The target is a GK1464-like domain-containing protein from Priestia.

Target sequence: MEYVKRETAISELTHHMDDILNKYNLQGVSVYEEEGEGNHYYLGYTVKKDDHVFMLNRPYIKDKDGKLAVEKQEWTVQGNEGETNGYTSLEDAFQKIDEIIH

Starting antibody Fv, numbered sequentially along each chain: VH: QVQLVQSGAEVKKPGASVKVSCKASGYTFTDYSINWMRQAPGQGLEWMGWIIPSQGIETYADKFQGRVTFTLDTSISTAYMELSRLRSDDTAVYYCARTTSPGNGLTALDIWGQGTLVTVSS VL: DVVMTQSPLSLPVTLGQPASISCRSSQSLVRIGRKQKLHWYLQKPGQSPQLLIYEVSKRASGVPDRFSGSGSGTDFTLKISRVEAEDVGVYYCMQSSRFKPTFGQGTKLEIK

All structures and outcomes here are computed, not measured, and real binding may differ.

VL Arg34 forms a salt bridge with the target's Glu34, rests against its Tyr42 and hydrogen-bonds to its Asn57 and Thr76. Is binding worse or better with VL R34L?

Prediction: Neither, so the starting design remains the template, the best so far. Leucine lies against target Glu34 and Tyr42. New hydrogen bonds elsewhere, including VH Asn104 to target Glu34, may offset the lost polar contacts.

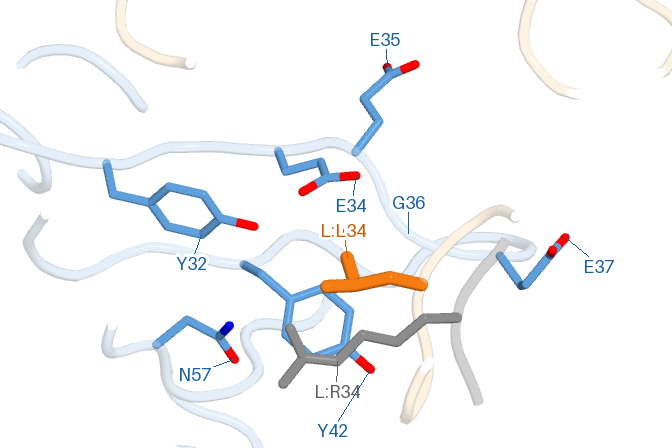
VL R34L, with the old side chain gray, the new one orange and target residues, including Glu34, Tyr42 and Asn57, blue. These views use one predicted model apiece and draw its polar contacts as dashes; the text goes by what most predictions agree on, which may be fewer bonds.

Does VL R34W, replacing the same salt-bridging arginine, gain or lose affinity?

Prediction: It loses affinity. Tryptophan contacts target Tyr32, Glu34 and Tyr42 without arginine's polar bonds, and VL Arg31 also loses its salt bridge to target Glu34. A bulky ring may suit this acidic patch poorly.

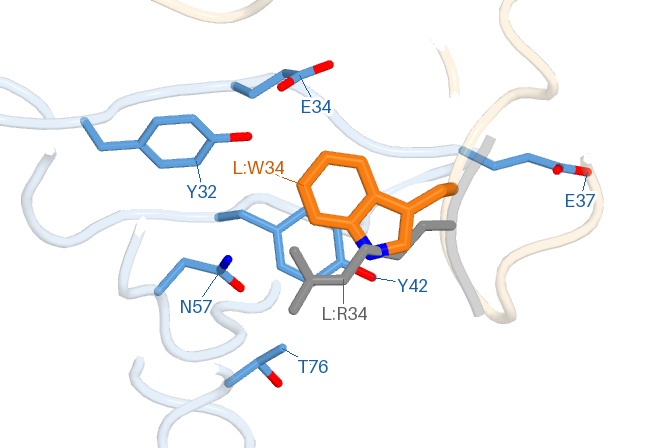
VL R34W beside target Tyr32, Glu34 and Tyr42.

VH Ile57 nestles among target Gly28, Val29, Thr46, Lys48 and Val53. Does the antibody bind better with VH I57A + VL R34Y, which also replaces that arginine?

Prediction: No, worse. Alanine only grazes target Ser30, and VH Glu58 loses its salt bridge to target Lys48. Tyrosine still reaches target Glu34, Tyr42 and Asn57 but carries no charge. Either edit could be responsible.

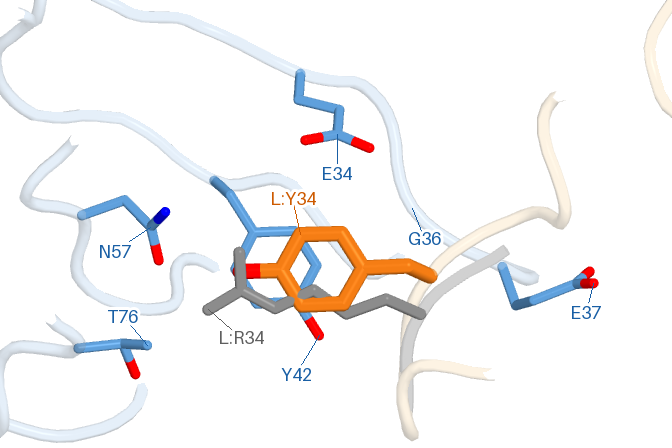
VL R34Y beside target Glu34, Tyr42 and Asn57.

In CDR-H2, VH Ile52 rests on target Thr46, while VH Thr59 brushes target Val53. Is binding worse or better with VH I52H + VH T59L?

Prediction: Worse. Leucine settles against target Val53, but histidine gives up Thr46 and only skims Ser30. That loss may outweigh the gain, though neither edit is tested alone.

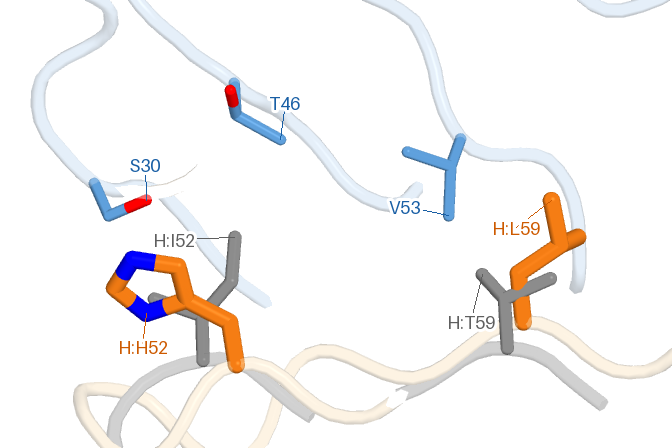
VH I52H + VH T59L with target Ser30, Thr46 and Val53.

VH Glu58 holds target Lys48 by a salt bridge and a backbone hydrogen bond, and VL Phe99 covers target Val53, Met55, Gly79 and Asn80. Does VH E58D + VL F99L gain or lose affinity?

Prediction: It gains affinity and becomes the template. Aspartate keeps both bonds, and leucine keeps all but the Gly79 contact. Hydrogen bonds appear between the backbones of VH Gly103 and target Glu33, and from VL Arg31 to target Gln78. The smaller side chains may together let the loops seat better.

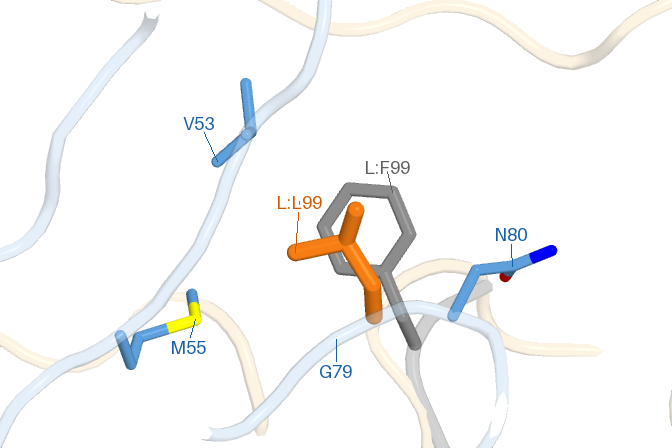
VL F99L against target Val53, Met55, Gly79 and Asn80.

VH Pro102, in CDR-H3, hardly reaches target Glu33. Does the antibody bind better with VH P102K?

Prediction: No, about the same, and the template stands. Lysine also just grazes Glu33, so its charge probably adds little.

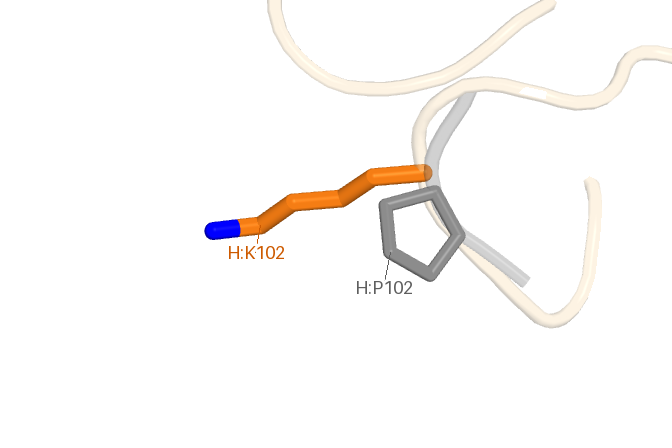
VH P102K, with no target residue near enough to draw.

VH Ile57 occupies the patch around target Val29 and Thr46, and VL Leu99 contacts target Val53, Met55 and Asn80. Is binding worse or better with VH I57Q + VL L99Y?

Prediction: Far worse. Glutamine meets only target Ser30, and tyrosine drops Asn80. VH Trp50 loses target Val53 and Met55, and VH Asp58 loses its salt bridge. The more polar pair seems to unsettle the hydrophobic center of the interface.

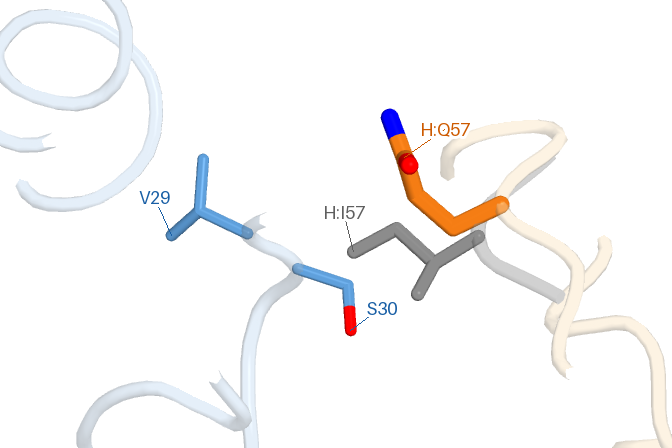
VH I57Q near target Val29 and Ser30, with the old binder laid onto the new pose.

VL Lys100 leans on target Asn80. Does VH I57Y + VL K100T, again replacing the well-packed isoleucine, gain or lose affinity?

Prediction: It loses a great deal. Tyrosine retains only target Thr46 and Lys48, threonine scarcely meets Asn80, and backbone hydrogen bonds to target Glu33 and Glu37 disappear. A poor fit at VH position 57 is plausible, but the threonine may contribute.

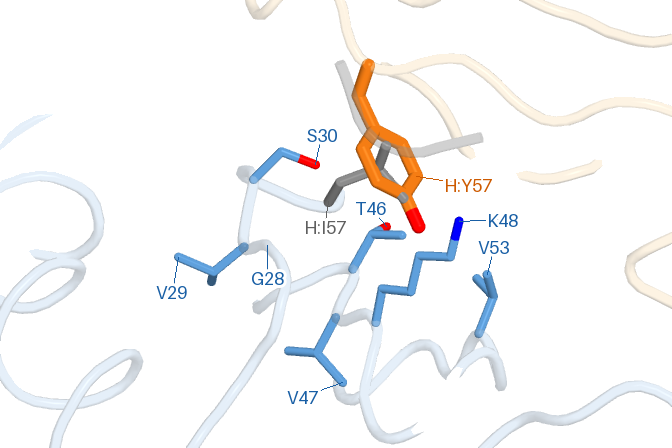
VH I57Y among target Val29, Thr46, Lys48 and Val53.

VH Asn104 hydrogen-bonds to target Tyr32 and the Glu33 backbone, while VL Gly33 pairs backbones with target Glu37. Does the antibody bind better with VH N104R + VL G33R?

Prediction: No, about the same. VH Arg104 makes only glancing contacts. VL Arg33 keeps the backbone pairing, engages target His40 and Tyr42, and forms a salt bridge with Glu71. Gains and losses may cancel.

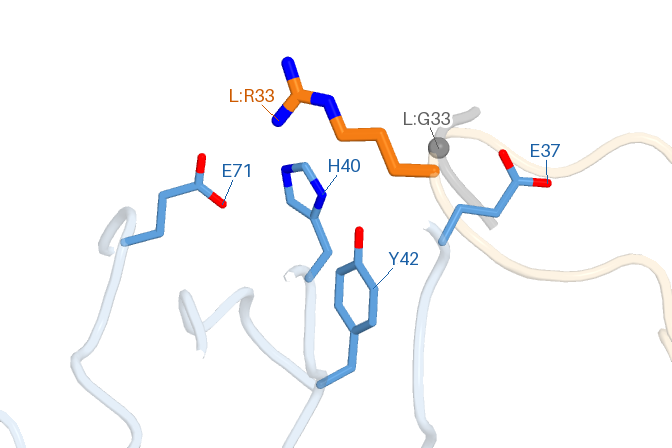
VL G33R with target Glu37, His40, Tyr42 and Glu71.

VH Gln55, in CDR-H2, lies against target Met17, Val29 and Ser30. Is binding worse or better with VH Q55S?

Prediction: Better, and this variant becomes the template. Serine itself touches little, but VH Ile57 now reaches target Val47, and VL Leu99 reaches target Gly79. A shorter side chain may allow closer packing elsewhere.

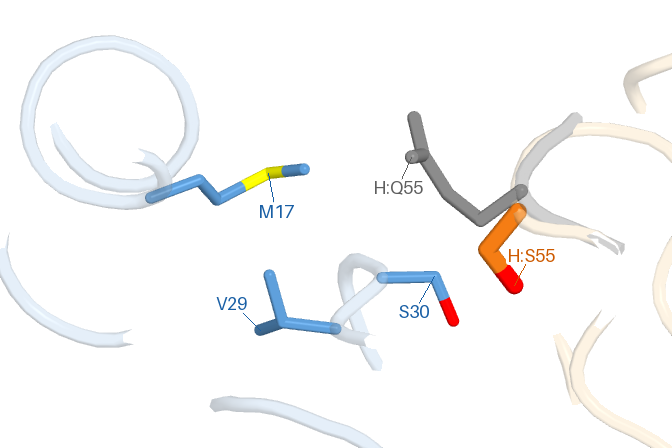
VH Q55S near target Met17, Val29 and Ser30.

VH Gly103, in CDR-H3, lightly touches target Val31. Does VH G103D gain or lose affinity?

Prediction: Neither; affinity is essentially unchanged. Aspartate only brushes target Glu33 and Glu34, whose like charges presumably offer it no partner.

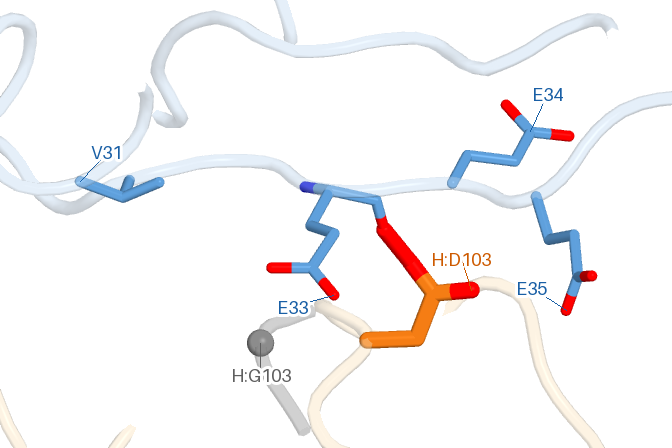
VH G103D near target Val31, Glu33 and Glu34.

VH Thr99 has no lasting target contact, while VL Lys100 rests on target Asn80. Does the antibody bind better with VH T99S + VL K100P?

Prediction: No, about the same. Serine stays uninvolved, proline grazes Asn80, and some packing on target Val53 and Met55 is lost. The contacts do not explain why this costs so little.

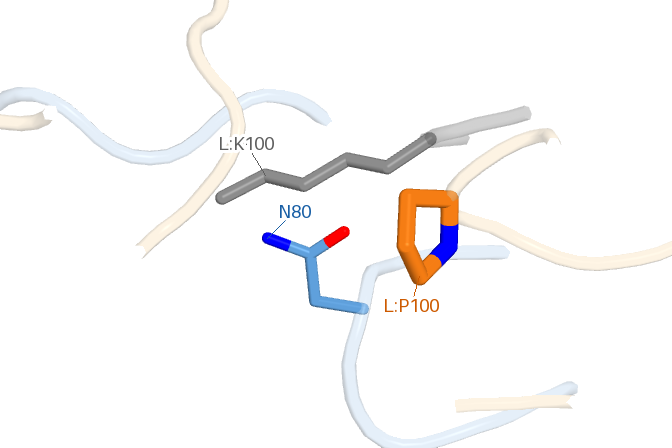
VL K100P beside target Asn80.

VH Gly103 skims target Val31, and VH Gly105 skims target Tyr32 and Glu33. Is binding worse or better with VH G103R + VH G105P?

Prediction: Better, and both edits enter the template. Arginine lies along target Ile10 and Val31 and holds Glu33 by a salt bridge and a backbone hydrogen bond, despite the like charge of target Arg6 nearby. Proline presses on target Met55 and may stiffen the loop. Their separate contributions are unknown.

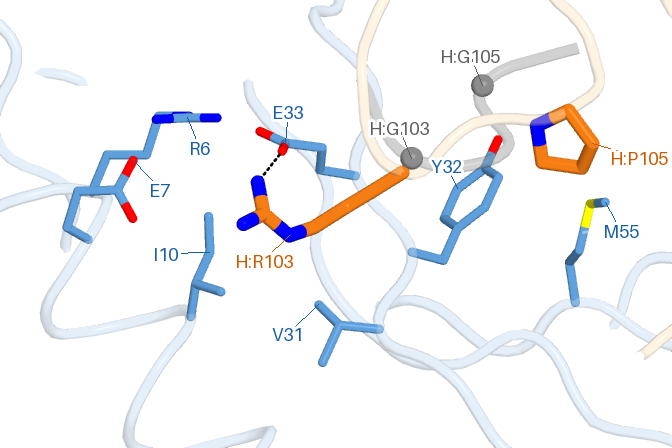
VH G103R + VH G105P with target Arg6, Ile10, Val31, Glu33 and Met55.

VL Arg34 and VL Lys37 both form salt bridges with target Glu34. Does VL R34K + VL K37Y gain or lose affinity?

Prediction: Neither. The new lysine keeps target Tyr42 and Asn57 but pairs its charge with Glu83, while tyrosine hydrogen-bonds to Glu34. The new polar contacts appear to substitute for the old.

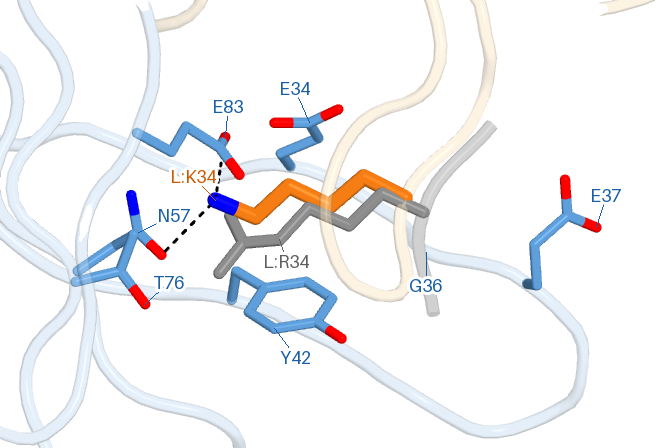
VL R34K with target Glu34, Tyr42, Asn57 and Glu83.

The VL Gly33 backbone bonds to target Glu37 and Tyr42, beside VL Arg34's salt bridge. Does the antibody bind better with VL G33R + VL R34K?

Prediction: No, about the same. VL Arg33 trades the Glu37 bond for one to target His40, and VL Lys34 again pairs with target Glu83, probably an even exchange.

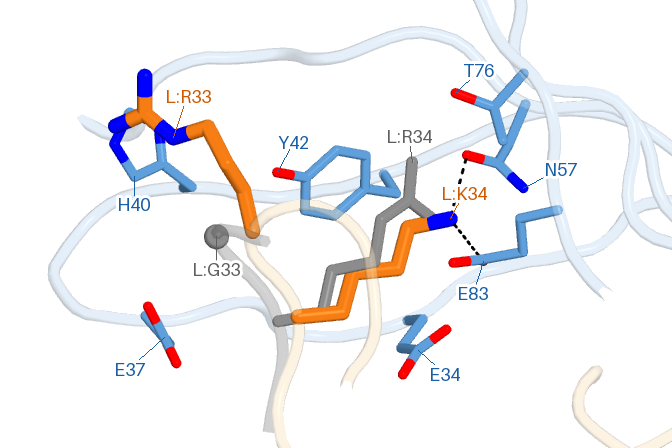
VL G33R + VL R34K with target Glu34, His40, Tyr42 and Glu83.

The best design overall carries VH Q55S + VH E58D + VH G103R + VH G105P + VL F99L. It is predicted to bind far better than the starting design, with a confidently modelled interface.

Its sequence: VH: QVQLVQSGAEVKKPGASVKVSCKASGYTFTDYSINWMRQAPGQGLEWMGWIIPSSGIDTYADKFQGRVTFTLDTSISTAYMELSRLRSDDTAVYYCARTTSPRNPLTALDIWGQGTLVTVSS VL: DVVMTQSPLSLPVTLGQPASISCRSSQSLVRIGRKQKLHWYLQKPGQSPQLLIYEVSKRASGVPDRFSGSGSGTDFTLKISRVEAEDVGVYYCMQSSRLKPTFGQGTKLEIK

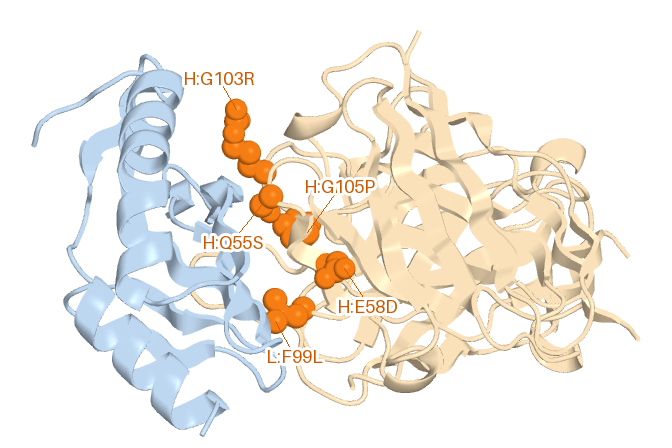
The final complex, with the target pale blue, the binder pale orange and the changed side chains as orange spheres.

The predictions favor a hydrophobic center: VH Trp50, VH Ile52, VH Ile57, VH Leu106 and VL Leu99 over the target strands bearing Val29, Thr46, Val53 and Met55. Around it they favor complementary charges, with VH Asp58 facing target Lys48, VH Arg103 (accompanied by VH Pro105) facing target Glu33, and a basic CDR-L1 facing target Glu34 and Glu83. A small serine suits VH position 55, while VL position 34 accepts arginine, leucine or, in the pairs tried, lysine.

They disfavor aromatic rings at VL position 34 and the loss of either CDR-H2 isoleucine. Every variant replacing VH Ile57, whether with a small, polar or aromatic residue, is predicted to bind worse, although the evidence for both isoleucines comes only from paired edits.